# A nanobody on a Fido domain: one interface, swap by swap

Our target was a Fido domain-containing protein from Chlamydiota, and our binder was a nanobody of 118 residues. Poses, contacts and outcomes alike were computed from models and interface scores; nothing was measured in an experiment. Residues are numbered sequentially along each chain, not by an antibody scheme.

Target sequence: MIFLSVEEVILIHDHLVSAYGGLHGIRDMGLLVSAIEMPKTTMFGEYLHESIFDKSSAYLFHIVCNHAFLDGNKRTGAAATLIFLSQNDCKMKYDMREFEEMVCRVAQGLFSKEEISNFLKHQDK

Starting nanobody: QVQLQESGGGLVQAGGSLRLSCAASGSILSNLAMGWYRQAPGKEREFVAAITSGGRTAYADSVKGRFTISRDNAKNTVYLQMNSLKPEDTAVYYCAVYGFDGLFEKYWGQGTQVTVSS

Modelled complex:
Amino acid sequence: MIFLSVEEVILIHDHLVSAYGGLHGIRDMGLLVSAIEMPKTTMFGEYLHESIFDKSSAYLFHIVCNHAFLDGNKRTGAAATLIFLSQNDCKMKYDMREFEEMVCRVAQGLFSKEEISNFLKHQDK
Amino acid sequence: QVQLQESGGGLVQAGGSLRLSCAASGSILSNLAMGWYRQAPGKEREFVAAITSGGRTAYADSVKGRFTISRDNAKNTVYLQMNSLKPEDTAVYYCAVYGFDGLFEKYWGQGTQVTVSS
């Protein structure tokens, strides 16, 4: 399993803000580190987020909801999640309108990590 | 489809230097970021460095001040200058390319061996 690094996510965020607008910068580094470490967190020697989709869900949920960046938390969470899946050879295809809508629901507190994981498991109908 | 060609690996004594290159070709996404990961025997693949098309860089703490990433946007080629090499830098080094245009995909090279002897 190839995890994301904090440095890599900061680079992704910085690129997205430069390309699509918003304020550069990190509001809370501790919350960012927490979000990036969550997929790797173990309890009693076992991952809290076992499958690649559970790990991906944790990235999306915590990057979006921890609000560690000044701007672009939704966009960064989306990008980081898709990159994580791709770099681990998980060849999933999503309708990007549906994907963006799901990310907005996560930001509104309307989607749990379990619901995100279930969304990510399914490529199309 | 993206194709990655790595070169520049080899055997070097501690304190020495190497320069890695990786060229991307094929169905190239615009606005690419490029970078390097490494995998030592028995360890997970880890981030080393990355650079965006706009020239912004990121480095793992373990290589800061010793490694320098650069790119040639016209050739879609990324370079990693590795100075003050240590035995713990011994690994297979993988080129990576990020697609940021609509798909957010990551592509891997085949890897090049870097061996640093004490």

In the starting model, the nanobody sat on a mostly helical surface of the target, with greasy patches and acidic residues side by side. CDR3 covered the greasy part: Phe100 packed on the target's Ile12, His15 and Ile83, and Phe104 on its Leu16, Ala79, Leu82 and Ile83. Two salt bridges flanked them, from the binder's Arg56 in CDR2 to the target's Asp14, and from Lys106 in CDR3 to its Glu8. Tyr98 also hydrogen-bonded to Glu8. Framework residues joined in, with Tyr37, Arg45 and Trp108 all resting on the target's Ile2.

Each candidate was built on the best design so far, which I'll call the template.

## Candidate 1: positions 31, 59 and 102

The swaps were threonine in place of Asn31 (CDR1), arginine in place of Tyr59 (CDR2) and threonine in place of Gly102 (CDR3). Scoring them together suggested unchanged binding to the target, as a prediction, so the template stayed.

All three positions had sat at the edge, with only faint contacts to the target's His15, Glu7 and Met96. Elsewhere, the binder's Glu44 gained a hydrogen bond to the backbone of Met1, while Trp108 lost one to the backbone of Gln87. Positions with so little contact probably had little leverage.

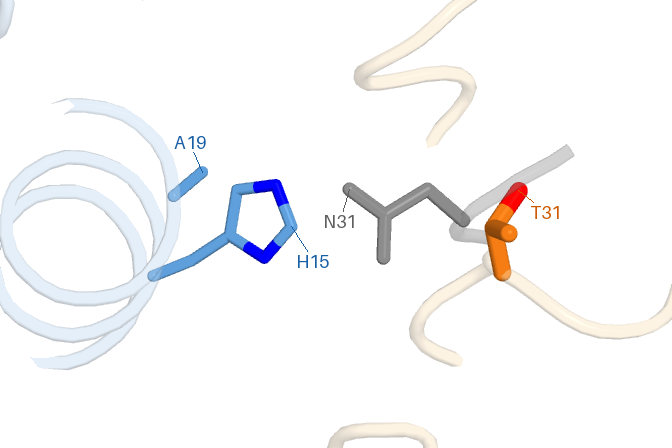
Close-up of threonine in place of Asn31 near the target's His15 and Ala19, with the old side chain gray, the new one orange and the target's residues blue. These views use one predicted model apiece and draw its polar contacts as dashes; the text follows the consensus of the predictions, so the two can differ.

## Candidate 2: position 33

Here there was one swap, leucine in place of Ala33 in CDR1. If we introduced it, what we would see, according to the model, was tighter binding. This became the new template.

Ala33 had made no steady contact with the target. Leu33 packed on the target's Leu11 and Ile12, two greasy residues, so a larger apolar side chain plausibly suited the spot. Around it, Phe100 picked up packing on Leu16 as Phe104 let it go, and Trp108 lost its hydrogen bond to the backbone of Gln87.

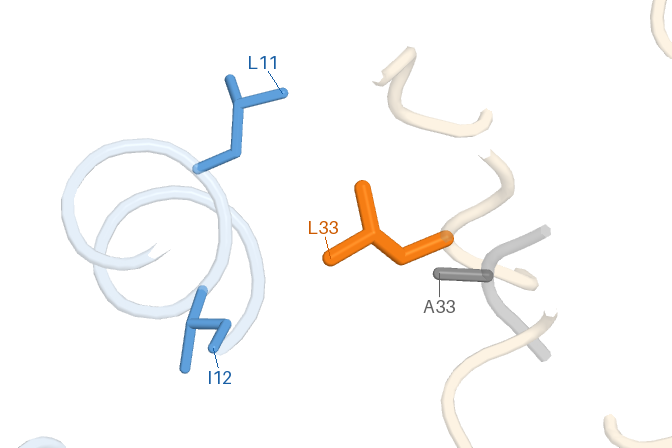
Close-up of leucine in place of Ala33, with the target's Leu11 and Ile12.

## Candidate 3: positions 31 and 58

Next came leucine in place of Asn31 and phenylalanine in place of Ala58 in CDR2. If both swaps were made, binding to the target would probably be badly compromised, by prediction. The template stayed.

In the template, the backbone of residue 31 hydrogen-bonded to the target's His15, and Ala58 packed on Glu7 and Leu11. With both swaps, the model no longer settled on a trustworthy arrangement. Phenylalanine is far bulkier than alanine and may have crowded a close contact, but the pair was never separated.

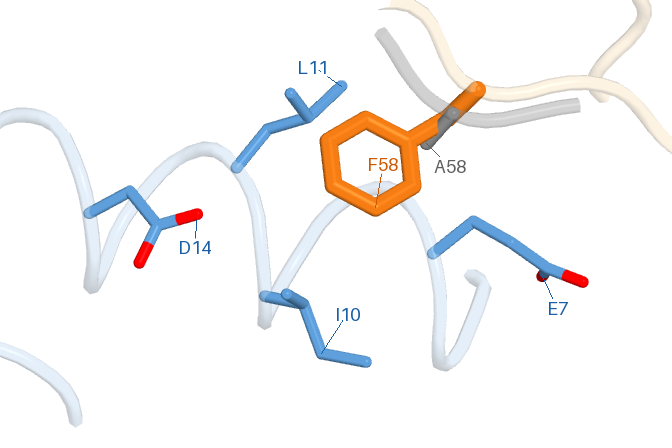
Close-up of phenylalanine in place of Ala58, with the target's Glu7, Ile10, Leu11 and Asp14.

## Candidate 4: positions 31 and 98

This candidate carried arginine in place of Asn31 and proline in place of Tyr98 in CDR3. Scoring the pair suggested much poorer binding to the target, again a prediction, and the template was kept.

Tyr98 had packed on the target's Glu8 and Ile83 and hydrogen-bonded to Glu8. Proline has neither the aromatic ring nor the hydroxyl, so it could not replace that combination. That is a likely reason for the loss of a reliable pose, though arginine at 31 may have contributed.

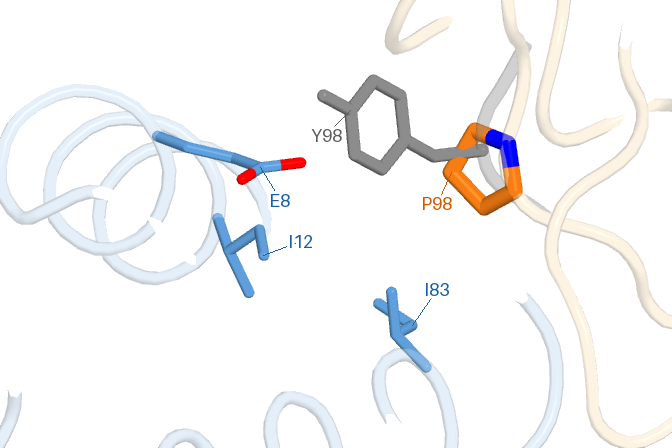
Close-up of proline in place of Tyr98, laid onto the earlier design's pose, with the target's Glu8, Ile12 and Ile83.

## Candidate 5: positions 31 and 102

Now we had glutamine in place of Asn31 and alanine in place of Gly102. If we introduced both, what we would expect to see was steady binding. The template did not change.

The backbone hydrogen bond from residue 31 to the target's His15 disappeared, leaving only a light touch, and the faint contact between residue 102 and Met96 went too. Tyr98 gained packing on Ile12, which may have offset those small losses.

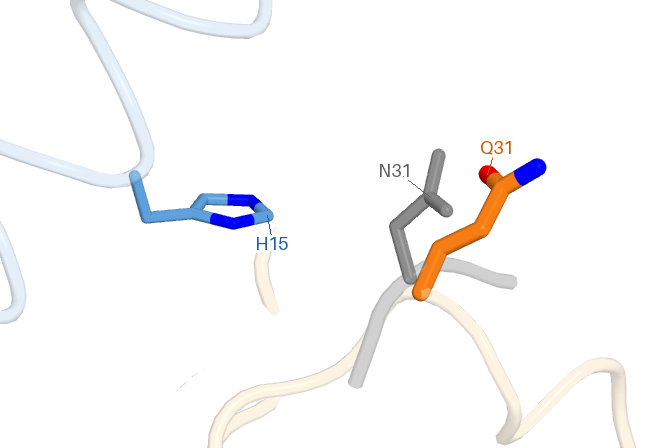
Close-up of glutamine in place of Asn31, with the target's His15.

## Candidate 6: positions 31 and 103

The swaps were serine in place of Asn31 and arginine in place of Leu103 in CDR3. If they were made, predicted binding to the target would probably be untouched, and the template stayed as it was.

Residue 31 again lost its backbone hydrogen bond to His15. Leu103 had only grazed the target's Leu82, whereas Arg103 ended up near Lys93, another positive charge. That is not an attractive pairing, but the predicted ranking hardly registered it, perhaps because the original contact was so slight.

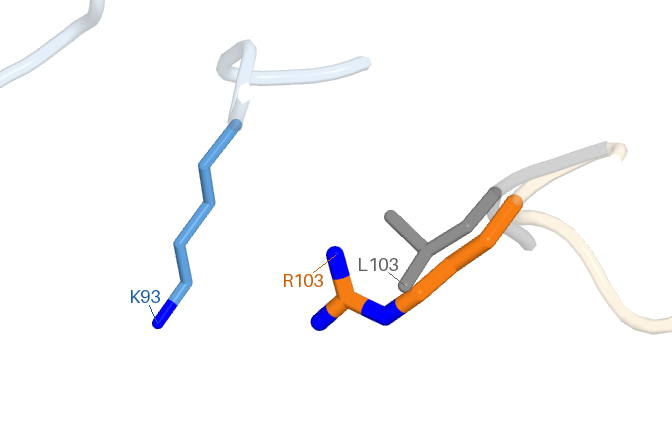
Close-up of arginine in place of Leu103, with the target's Lys93.

## Candidate 7: positions 33 and 56

Here aspartate went in place of Leu33, and histidine in place of Arg56. Scoring this pair suggested far poorer binding to the target, as predicted by the model. We kept the template.

Leu33 had packed on the target's Leu11 and Ile12, while Arg56 had held a salt bridge with Asp14 and a hydrogen bond to His24. No dependable pose survived. A charged aspartate is a poor match for two greasy neighbors, which probably hurt, but the change at Arg56 came along with it and the blame can't be divided.

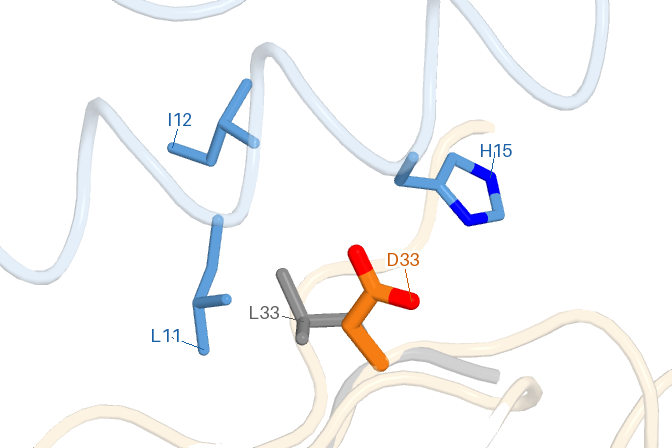
Close-up of aspartate in place of Leu33, laid onto the earlier design's pose, with the target's Leu11, Ile12 and His15.

## Candidate 8: positions 52 and 102

This one had lysine in place of Thr52 in CDR2 and methionine in place of Gly102. If we introduced them, what we would see, in the prediction, was looser binding. The template held.

The contacts don't explain this one well. Lys52 kept Thr52's packing on the target's Leu11 and added a salt bridge with Asp14 and a hydrogen bond to Ser18. Arg56 also gained packing on Leu11. Against that, Trp108 lost its packing on Gln87, and residue 102 lost its faint touch on Met96. More modelled contacts did not mean a better ranking.

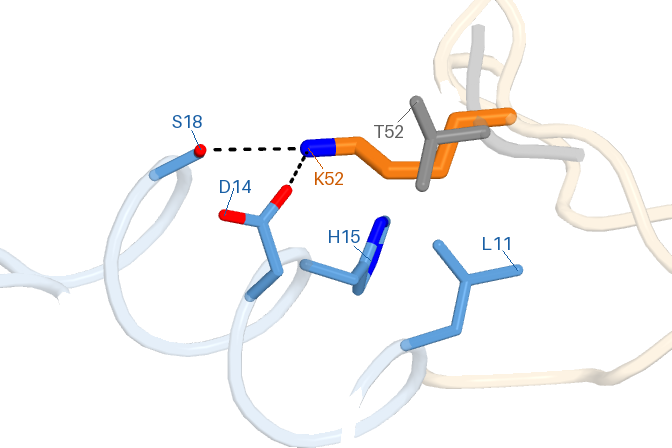
Close-up of lysine in place of Thr52, with the target's Leu11, Asp14, His15 and Ser18.

## Candidate 9: positions 100 and 104

Two CDR3 aromatics changed together: leucine in place of Phe100 and proline in place of Phe104. If these swaps were made, binding to the target would probably be improved, by prediction. They were carried forward as the new template.

Leu100 still packed on the target's Ile12, His15 and Ile83, giving up only Leu16. Pro104 kept Ala79 and Leu82 and added Ile83, while Tyr98 gained Ile12. Smaller apolar side chains apparently served this greasy surface well, though we can't say which swap mattered more.

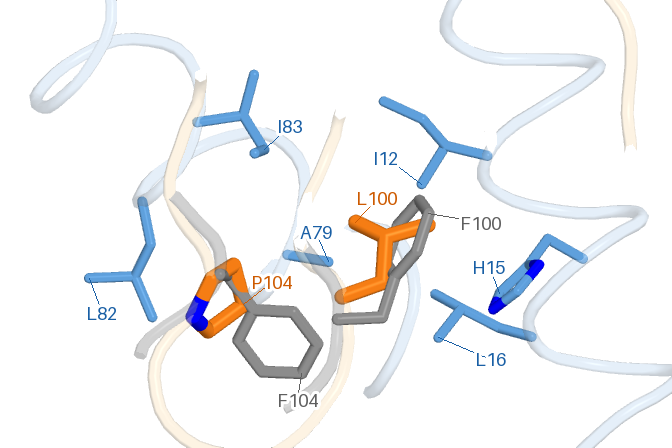
Close-up of leucine in place of Phe100 and proline in place of Phe104, with the target's Ile12, His15, Leu16, Ala79, Leu82 and Ile83.

## Candidate 10: positions 56 and 104

The swaps were serine in place of Arg56 and alanine in place of Pro104. Scoring them suggested unchanged predicted binding to the target, and the template stayed.

Ser56 lost the salt bridge with the target's Asp14 and only brushed Leu11 and Asp14. Ala104 kept all of proline's packing, on Ala79, Leu82 and Ile83, and Leu103 gained packing on Phe99. The preserved greasy contacts may have helped hold the ranking, but a cost at one position could be hidden by a gain at the other.

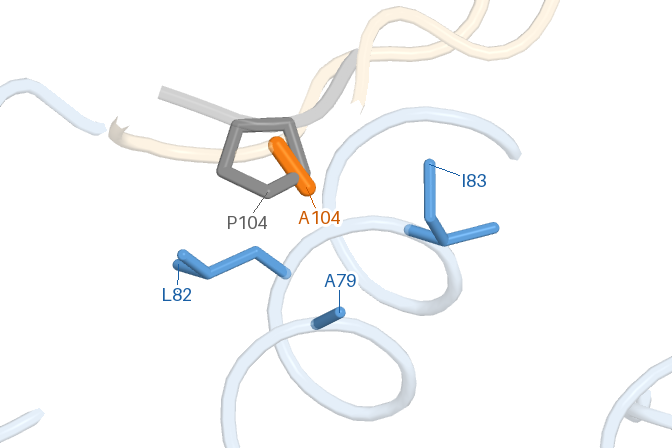
Close-up of alanine in place of Pro104, with the target's Ala79, Leu82 and Ile83.

## Candidate 11: position 100

A single swap this time, glutamate in place of Leu100. If we introduced it, what we would see was much looser binding, according to the model. The template was unchanged.

Leu100 had packed on the target's Ile12, His15 and Ile83. Glu100 lost all of that for one hydrogen bond to Tyr20. Leu33 and Tyr98 both lost Ile12, and Lys106 lost Ile83, while Leu32 gained His15. A negative charge in a greasy contact is the probable problem, and here no second swap clouds the picture.

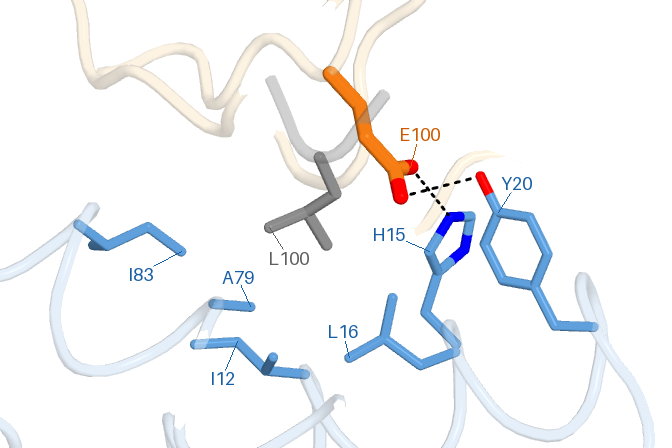
Close-up of glutamate in place of Leu100, with the target's Ile12, His15, Leu16, Tyr20, Ala79 and Ile83.

## Candidate 12: positions 31 and 102

We returned to threonine in place of Asn31, now paired with methionine in place of Gly102. If both were made, binding to the target would probably be compromised, as a prediction. The template stayed.

The contacts offer almost no explanation. Residue 31 went from a light touch on the target's His15 to nothing steady, and residue 102 grazed Met96 before and after. Methionine at 102 had also been present in candidate 8, which makes it a suspect, but neither case isolates it.

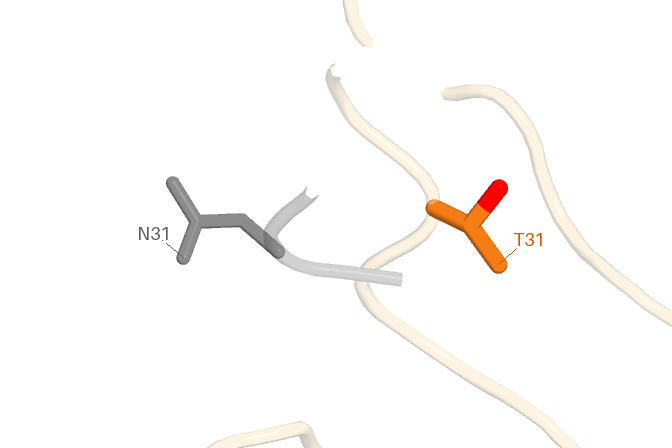
Close-up of threonine in place of Asn31, with the old binder laid onto the new pose and no target residue close enough to be drawn.

## Candidate 13: positions 50 and 106

Here arginine went in place of Ala50 in CDR2, and histidine in place of Lys106. Scoring the pair suggested far poorer binding to the target, by prediction, so we kept the template.

Lys106 had made a salt bridge with the target's Glu8, hydrogen bonds to Ser86 and Gln87, and packing on Ile83 and Gln87. His106 kept only the Gln87 packing and a hydrogen bond to Ser86, adding packing on Ser86. Arg50 formed its own salt bridge with Glu8, yet the whole pose shifted, and Tyr37 lost its hydrogen bond to Glu8. Moving the positive charge was probably not an equivalent trade, though the two swaps can't be separated.

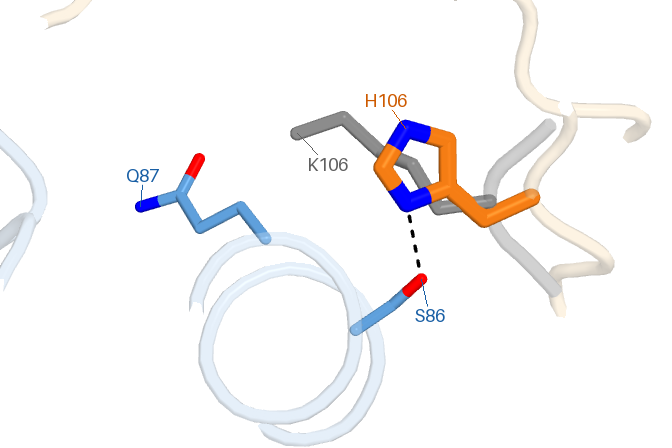
Close-up of histidine in place of Lys106, with the old binder laid onto the new pose and the target's Ser86 and Gln87.

## Candidate 14: positions 28, 53 and 103

Three modest swaps came together: valine in place of Ile28 (CDR1), glycine in place of Ser53 (CDR2) and isoleucine in place of Leu103. If we introduced them, what we would expect to see was tighter binding. This became the new template.

Positions 28 and 53 made no steady contact with the target before or after. Residue 103 moved its packing from Leu82 to Met96, and Lys106 lost its packing on Ile83. The new greasy contact may have helped, but the contacts don't settle which swap earned the gain.

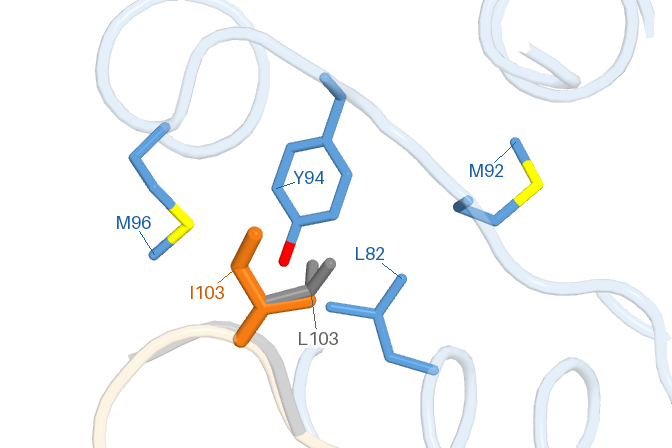
Close-up of isoleucine in place of Leu103, with the target's Leu82, Met92, Tyr94 and Met96.

## Candidate 15: position 33

Back to CDR1, with tyrosine in place of Leu33. If this swap were made, binding to the target would probably be severely compromised, by prediction. The template stayed.

Tyr33 still packed on the target's Ile12 but lost Leu11. Nearby, Leu100 lost Ile12, and Tyr37 traded packing on Ile2 for packing on Glu8. Tyrosine is bulkier than leucine and carries a polar hydroxyl, so it probably disturbed a contact that leucine had filled well.

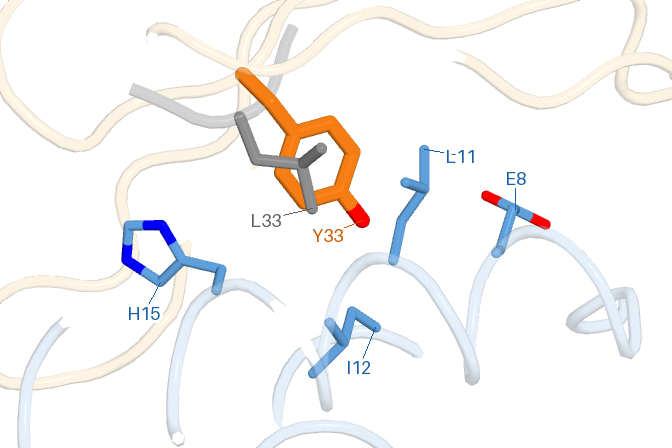
Close-up of tyrosine in place of Leu33, with the target's Glu8, Leu11, Ile12 and His15.

## Candidate 16: position 103

The swap was valine in place of Ile103. Scoring it suggested unchanged predicted binding to the target, and the template remained in place.

Val103 packed on the target's Met96 just as Ile103 had. Arg56 lost its packing on Leu11, with no visible effect on the ranking. The two side chains are both apolar and close in size, which probably explains the tie.

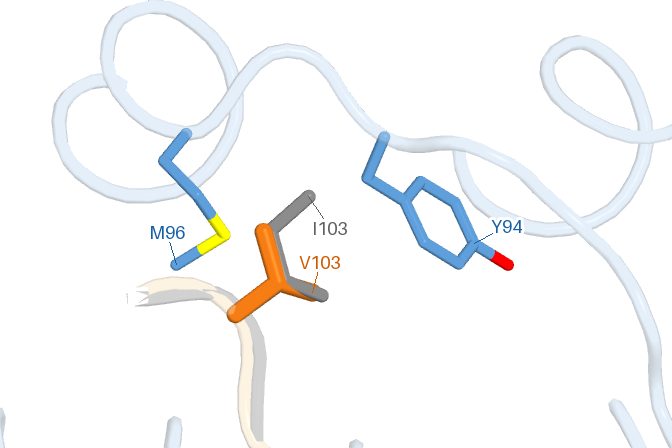
Close-up of valine in place of Ile103, with the target's Tyr94 and Met96.

## Where the design ended up

The best design overall was candidate 14, predicted to bind far better than the start. It carried Val28, Leu33, Gly53, Leu100, Ile103 and Pro104.

Final nanobody: QVQLQESGGGLVQAGGSLRLSCAASGSVLSNLLMGWYRQAPGKEREFVAAITGGGRTAYADSVKGRFTISRDNAKNTVYLQMNSLKPEDTAVYYCAVYGLDGIPEKYWGQGTQVTVSS

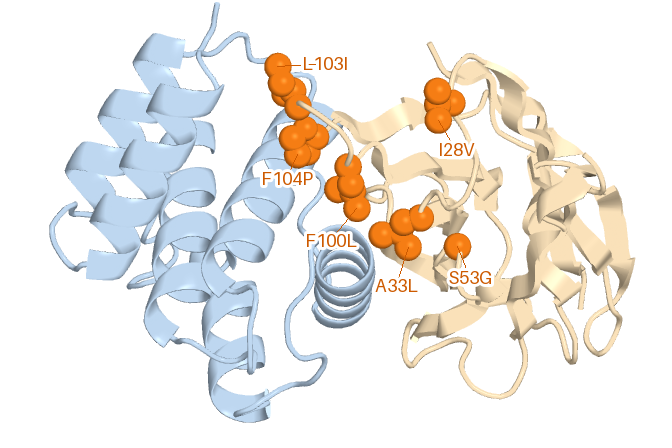
The whole final complex, with the target pale blue, the binder pale orange, and the side chains that differ from the start shown as orange spheres.

## What this target wants from a binder

The predictions favor a greasy core. Position 33 is the clearest lesson: leucine, against the target's Leu11 and Ile12, beat both alanine and tyrosine in single swaps, and aspartate failed in a pair. Position 100 also wants an apolar side chain, against Ile12, His15 and Ile83. Leucine served well there, and glutamate alone was very damaging.

Position 104 accepted proline or alanine against Ala79, Leu82 and Ile83, each tested alongside another swap. At 103, isoleucine and valine were interchangeable against Met96.

Around that core, the model favors keeping Tyr98 and Lys106, which both engage the target's Glu8, although their replacements were tested only in pairs. Arg56 pairs with Asp14, but serine was tolerated there in one combination, so that salt bridge looks helpful rather than proven essential. Small Ala58 is a sensible choice to keep, with the same caution about paired swaps.

What to avoid, then, is charge in the greasy core and bulk where a smaller side chain already fits. Methionine at 102 also deserves suspicion, without a clear reason. And an added salt bridge is no guarantee: lysine at 52 and arginine at 50 each gained one in candidates that were predicted to bind worse.